The target was a bacterial DUF721 domain-containing protein, or possibly one domain of it. Its site was a largely helical surface near the N terminus, where leucine, isoleucine and valine side chains lay among charged and polar ones.

Target sequence: MKRPYELGTVINKVLRDLHIEKKVYQSQALVVWNEAVGEKISKISKPERVVNGKLFVRVDSPGWRIELIHLKGSIIKRLNTRIGVDAITDIIFI

The binder began as a helical miniprotein of 64 residues: SRRRRRRRRRRNRRRFIRSFRRGDEDAYEEDLRDLFRSISGGAEDYEEEFERFLRTLRIVRENQ

Computed backbone of the complex, before any changes:
């Protein structure tokens, strides 16, 4: 049985060799969004893309958009904790 | 052995890098699975990590 650090080490080496390490970590925000925000918010939002550390999220409702703007800081922290690095610096609700 | 596992891991890494660079999606997905398997030693507890990472790679490729 091998440890999680061995997987991370090999994967990081692959990403460096391909020069996509930053893009991969930033893109993981799209993959972990539902876990980071929970079922309620995930039902009314859709993460679309990441550009230069900014996560663009479509939100169906003006009322929810206002509430999510107030939660932005905590959501960024939850995303980066799950990603394992400080990949996301801002969220843009669209 | 540890040496044999290290050689297989290195070979699988190189194979994945080649298939990923040429954009052959069916090939690099299979090569990535072989790489994960060589790191895990056959344990199946990495399936969720594999699927998450594969999904991430598809996003990165689409945005290049």
């Amino acid at each position: 049985m091998k440890r999680p650090y061995e997987l991370g080490t090999v994967i990081n080496k692959v990403l460096r060799d391909l020069h996509i390490e930053k893009k991969v970590y930033q893109s993981q925000a799209l993959v972990v969004w539902n876990e980071a925000v929970g079922e309620k918010i995930s039902k009314i939002s859709k993460p679309e893309r990441v550009v230069n550390g900014k996560l663009f999220v479509r939100v169906d409702s003006p009322g929810w958009r206002i509430e999510l703007i107030h939660l932005k800081g905590s959501i960024i922290k939850r995303l980066n904790t799950r990603i394992g690095v400080d990949a996301i610096t801002d969220i843009i609700f669209i | 052995s540890r040496r044999r596992r290290r050689r297989r891991r290195r070979r699988n890494r190189r194979r994945f890098i080649r298939s990923f660079r040429r954009g052959d999606e069916d090939a690099y997905e299979e090569d990535l699975r072989d790489l994960f398997r060589s790191i895990s030693g056959g344990a199946e507890d990495y399936e969720e990590e594999f699927e998450r990472f594969l999904r991430t790679l598809r996003i990165v490729r689409e945005n290049q």

All structures and effects on binding came from a computational model's assessment of the interface, and none was measured. Each mutant was made from the parent sequence, meaning the best design up to that point.

## Mutant 1: F53V and T56N

Should the binder carry F53V and T56N, its affinity was predicted to fall. Both positions lay on helix 3, where F53 had rested against target I11 and L15, and T56 against target V24, S27 and Q28. The mutant could not be placed reliably. Shrinking the ring or introducing a polar amide may have spoiled the packing.

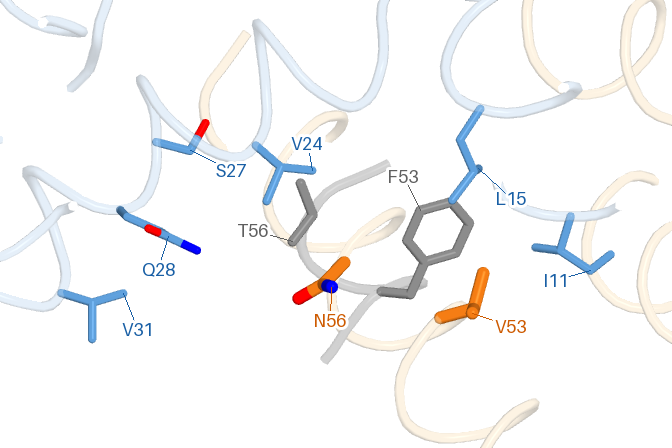
F53V and T56N near target I11, L15, V24 and Q28, with old side chains gray, new ones orange and target residues blue. Throughout, dashed lines are the polar contacts of just the one model drawn; only those that persist from model to model count as bonds in the text.

## Mutant 2: R13L and N63L

What R13L and N63L did, basically, was sharply reduce predicted binding. On helix 1, R13 had touched target V14 and the like-charged K13, while N63 on helix 3 had no steady partner. Removing a repulsion might have been expected to help, and without a dependable model of the complex the loss went unexplained.

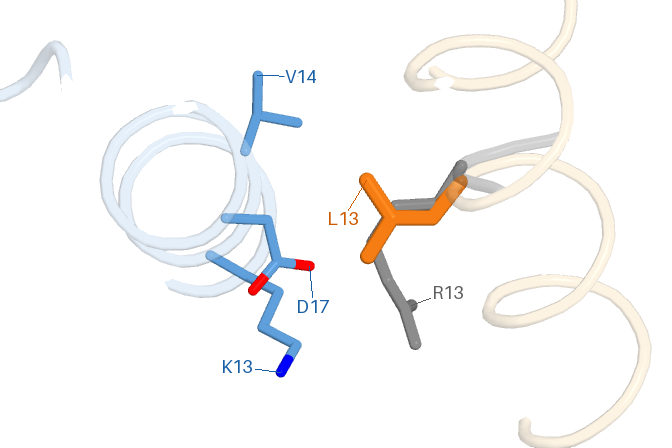
R13L beside target K13, V14 and D17.

## Mutant 3: I17Q and R52K

Relative to the parent sequence, I17Q with R52K was predicted to bind far worse. I17 on helix 1 had covered target D17 and L18. R52 on helix 3 had lain across target V31 and V32 and formed a salt bridge with E35. The new arrangement was uncertain, but since lysine kept the charge, lost hydrophobic packing was a plausible cause.

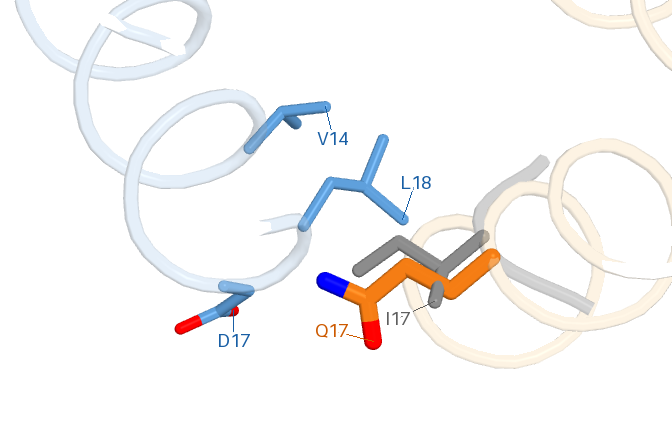
I17Q laid onto the parent's pose, near target V14, D17 and L18.

## Mutant 4: F20Y, I39A and T56V

Under F20Y, I39A and T56V, modelled binding was better. Y20 on helix 1 kept the contacts with target L18 and I20, and A39 on helix 2 still met target L7 and V10, though no longer E6. V56 retained threonine's partners and added target V31. Replacing a hydroxyl with a methyl probably suited that valine-rich patch, although no change was tested alone. All three entered the parent sequence.

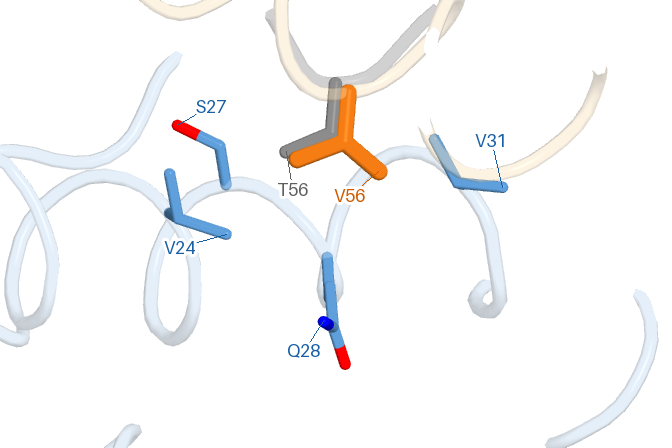
T56V among target V24, S27, Q28 and V31.

## Mutant 5: F16H and S40N

With F16H and S40N in the binder, affinity was expected to fall steeply. F16 on helix 1 had leaned on target V14, whereas S40 on helix 2 had made no lasting contact. No clear binding mode emerged, perhaps because histidine was too polar for that surface.

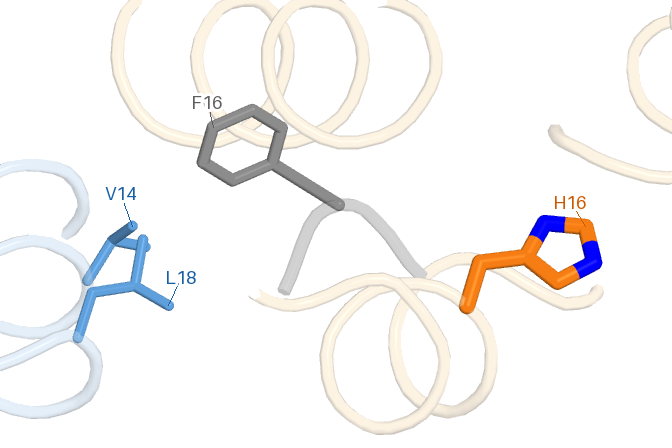
F16H superimposed on the parent's pose, beside target V14 and L18.

## Mutant 6: R13L, S40G and E49F

What R13L, S40G and E49F did was leave predicted binding about as it was. L13 met target K13 and V14 without the repulsion, and G40 grazed target P4. On helix 3, F49 reached target R3 and I11, where glutamate had only brushed K2 and L7. Possibly offsetting this, binder Y20 lost target I20 and binder V56 lost target S27. The changes were not kept.

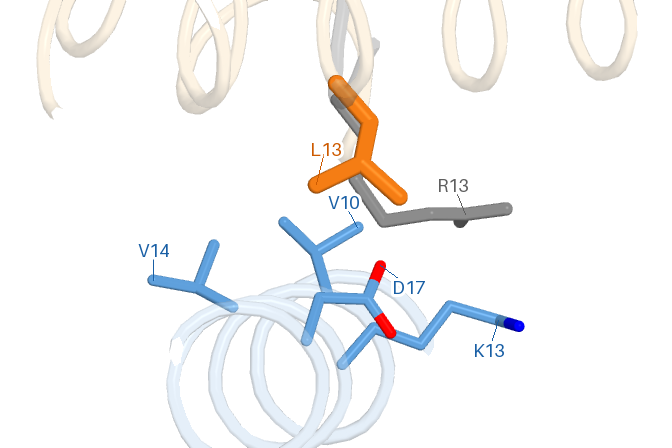
R13L with target V10, K13, V14 and D17.

## Mutant 7: R13L and L35F

Compared with the parent sequence, R13L with L35F bound far worse in the prediction. L35 on helix 2 had sat against target V10, and a ring may have crowded it, though the mutant's placement was too uncertain to tell. R13L had been tolerated in mutant 6, so it could not simply be blamed.

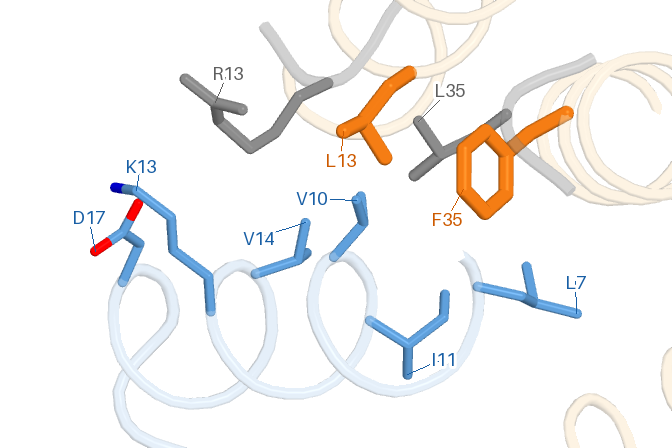
R13L and L35F near target V10, I11, K13 and V14.

## Mutant 8: R13Q and R52Y

Under R13Q and R52Y, computed binding improved. Q13 removed the positive charge beside target K13 and settled against V10 and V14. Y52 gave up the salt bridge to target E35, but hydrogen-bonded to Q28 and lay over Q28, V31 and V32. A ring with a polar tip seemed well matched to that mixed surface. Binder F16 also gained target L18, and binder E49 a salt bridge to target R3. Both changes joined the parent sequence.

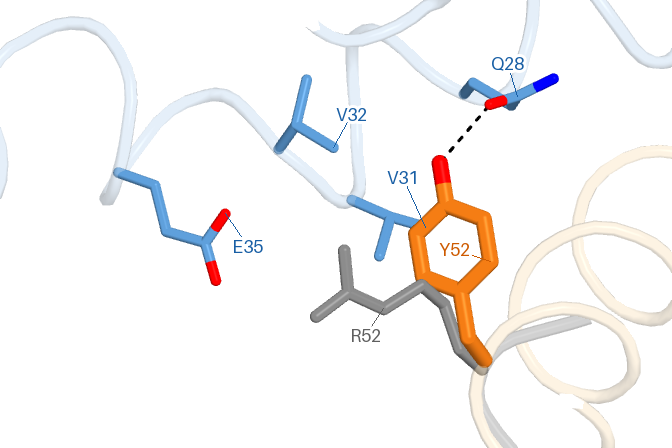
R52Y beside target Q28, V31, V32 and E35.

## Mutant 9: Q13L and F36M

Should the binder carry Q13L and F36M, its affinity was predicted to drop. L13 touched target K13 instead of V10 and V14. On helix 2, F36 had covered target L7 and I11, but methionine scarcely reached I11. Binder F16, Y20 and E49 also lost contacts, suggesting a general loosening.

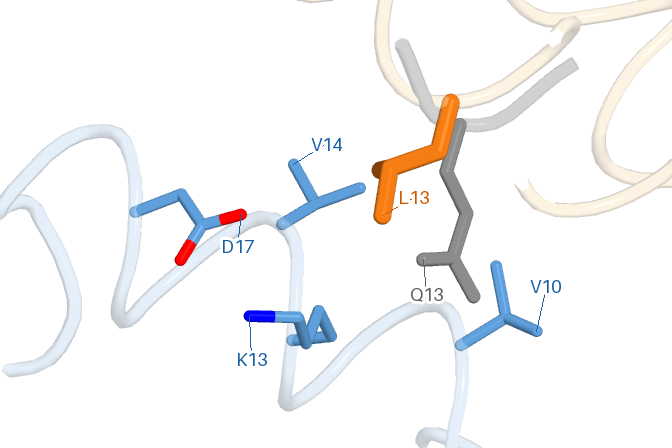
Q13L near target V10, K13, V14 and D17.

## Mutant 10: Y52A and V60I

The effect of Y52A and V60I was to cut predicted binding severely. Alanine lost the tyrosine's hydrogen bond and packing, and nearby binder V56 let go of target S27 and V31. Farther along helix 3, I60 met target K23 and V24 as valine had, making the missing ring the likelier cause.

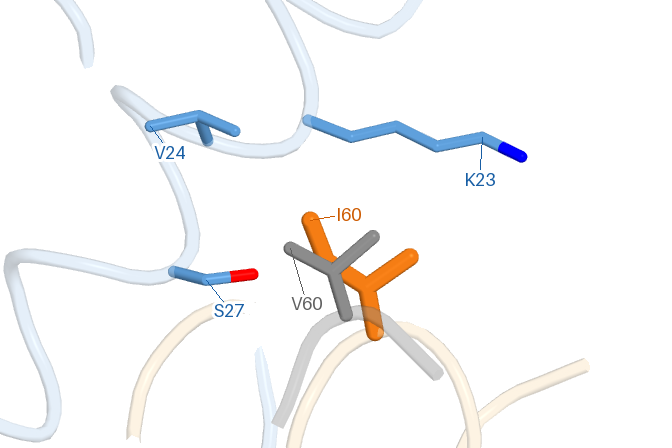
V60I beside target K23, V24 and S27.

## Mutant 11: S40K and V56F

Relative to the parent sequence, S40K with V56F was expected to bind much more weakly. Binder position 40 merely exchanged a glancing contact with target P4 for one with L7. F56 held target Q28 and V31 but lost V24 and S27, while binder R9 parted from target E6, and binder A39 from target L7 and V10. The bulky ring may have levered the binder out of position.

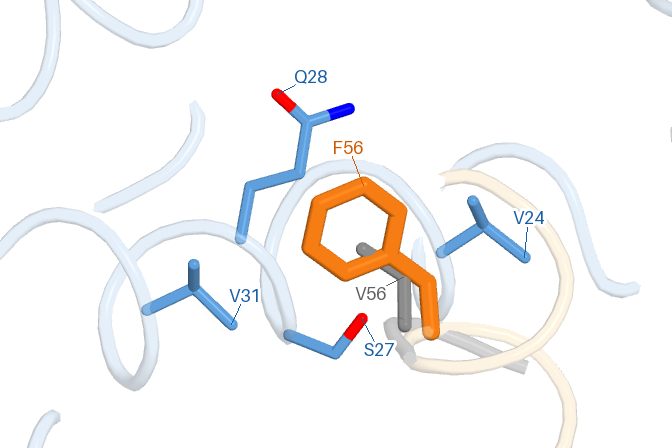
V56F among target V24, S27, Q28 and V31.

## Mutant 12: Q13N and E49Q

Under Q13N and E49Q, modelled binding was essentially unaffected. The shorter N13 kept target V14 but not V10, and Q49 gave up the salt bridge to target R3 while touching K2 and L7. Other contacts came and went, so the bridge appeared dispensable or compensated. The parent sequence stayed as it was.

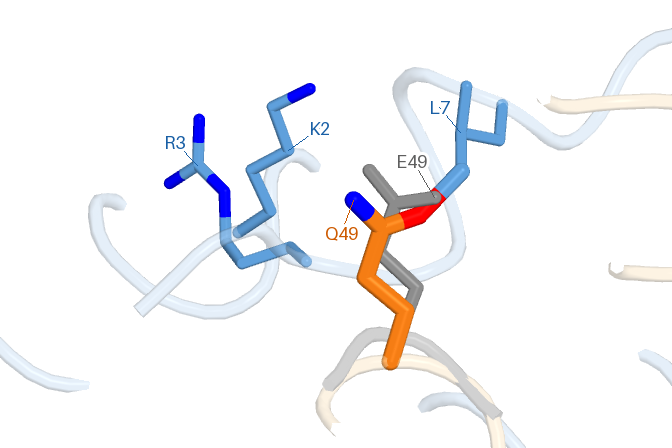
E49Q near target K2, R3 and L7.

## Mutant 13: E49L and Y52Q

With E49L and Y52Q in the binder, predicted affinity fell. L49 lost the bridge to target R3 and only skimmed L7, and Q52 kept none of tyrosine's hold on target Q28, V31 and V32. Since position 49 had tolerated other changes, suspicion again fell on losing the ring.

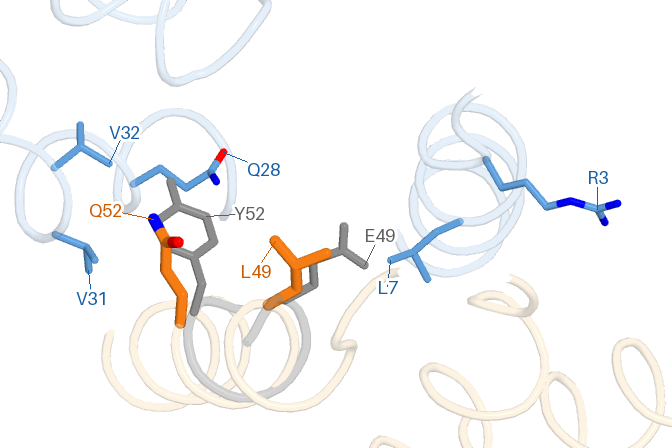
E49L and Y52Q with target R3, L7, Q28, V31 and V32.

## Mutant 14: L35Y and F36D

What L35Y and F36D did was greatly weaken computed binding. The original pair had covered target L7, V10 and I11, and the mutant found no convincing position. Burying aspartate against such hydrophobic residues would probably be costly, and tyrosine may have been too large.

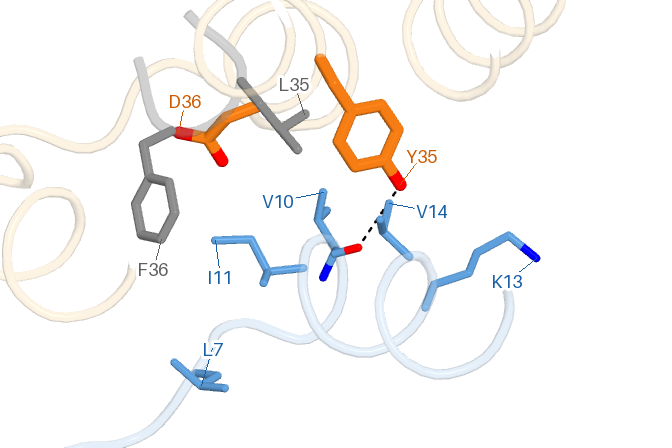
L35Y and F36D near target L7, V10 and I11.

## Mutant 15: R9L and V56T

Against the parent sequence, R9L with V56T was predicted to bind worse. On helix 1, L9 replaced a salt bridge to target E6 with faint contacts to E6 and V10. T56 lost target V31, mirroring mutant 4 and again suggesting a preference for valine, though either change could have contributed.

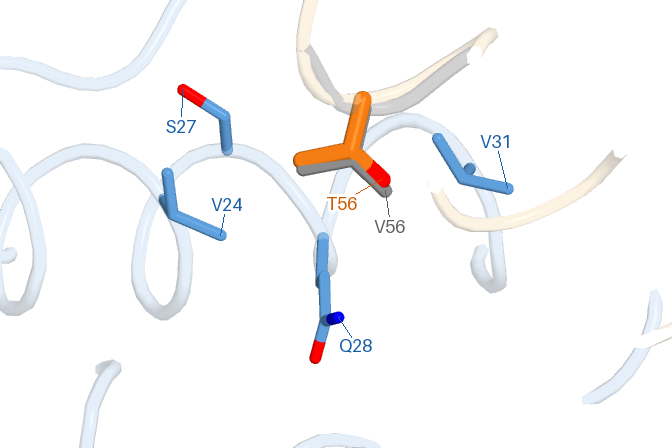
V56T among target V24, S27, Q28 and V31.

## Mutant 16: R6L, R55E and V56F

Under R6L, R55E and V56F, predicted binding was far worse. R6 on helix 1 had lacked a stable partner, while R55 on helix 3 had joined V56 against target V31. The new geometry was unreliable, but a second large loss involving F56 was consistent with limited room there.

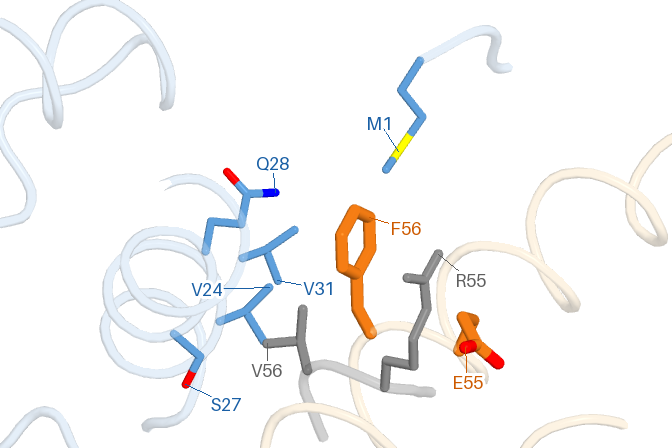
R55E and V56F near target V24, S27, Q28 and V31.

## Mutant 17: A39V and E49N

Should the binder carry A39V and E49N, its affinity was expected to hold roughly steady. V39 kept target V10 but lost L7, and N49 only brushed target R3, again suggesting that the salt bridge mattered little. Neither change was carried forward.

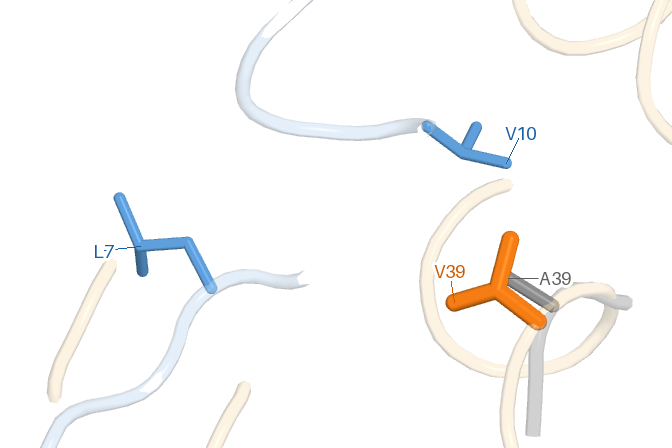
A39V beside target L7 and V10.

## Mutant 18: R9N and E48L

What R9N and E48L did, basically, was boost predicted binding. N9 settled against target V10, while binder R5 took over the salt bridge to target E6, a replacement not seen with R9L. L48 on helix 3, like the glutamate before it, had no steady target contact, so contacts could not explain any part it played. Both changes were kept.

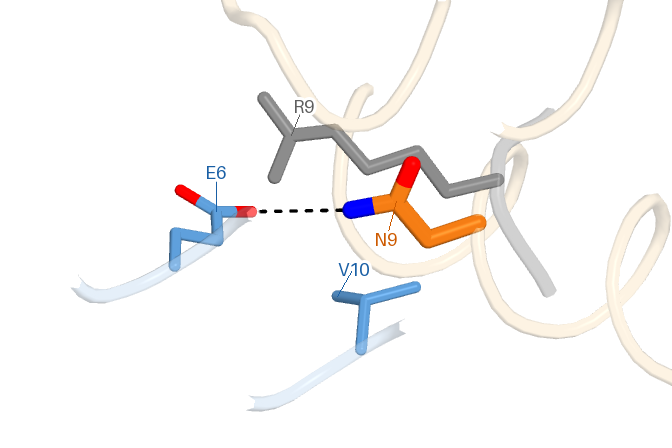
R9N beside target E6 and V10.

## What the predictions favored

Mutant 18 was the best design overall, with a confidently modelled interface and far better predicted binding than the start. It carried R9N, R13Q, F20Y, I39A, E48L, R52Y and T56V.

Final sequence: SRRRRRRRNRRNQRRFIRSYRRGDEDAYEEDLRDLFRSASGGAEDYELEFEYFLRVLRIVRENQ

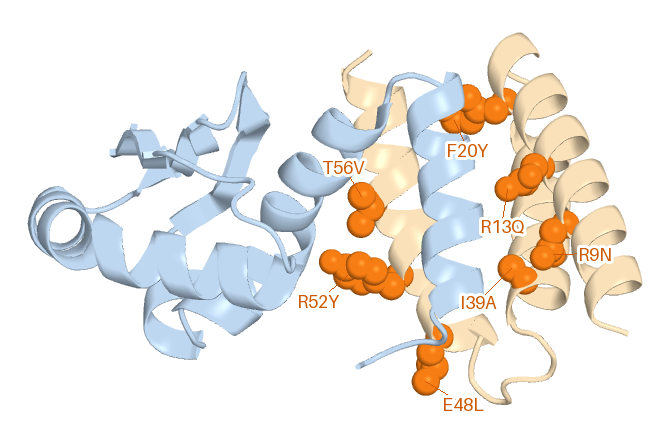
The final complex, with the target pale blue, the binder pale orange and side chains that differ from the start as orange spheres.

Because changes always came in groups, the preferences at single positions remained inferences. The predictions favored broad hydrophobic cover of the target's helices. Binder F16, I17 and Y20 covered target V14, L18 and I20, while binder L35, F36 and F53 covered target L7, V10, I11 and L15. Over target V24 to V32, the preferred binder residues were an aromatic able to hydrogen-bond at 52 and a small nonpolar valine at 56, supported by R55, I59 and V60.

At the rim, the predictions favored neutral amides at binder positions 9 and 13, with R5 pairing with target E6 and R21 hydrogen-bonding to the backbone of target D17. Binder positions 39 and 49 were comparatively forgiving. The changes to avoid, by the same predictions, were polar replacements at binder positions 16, 17, 36 and 56, loss of the rings at 36, 52 and 53, and aromatic bulk at 35 or 56.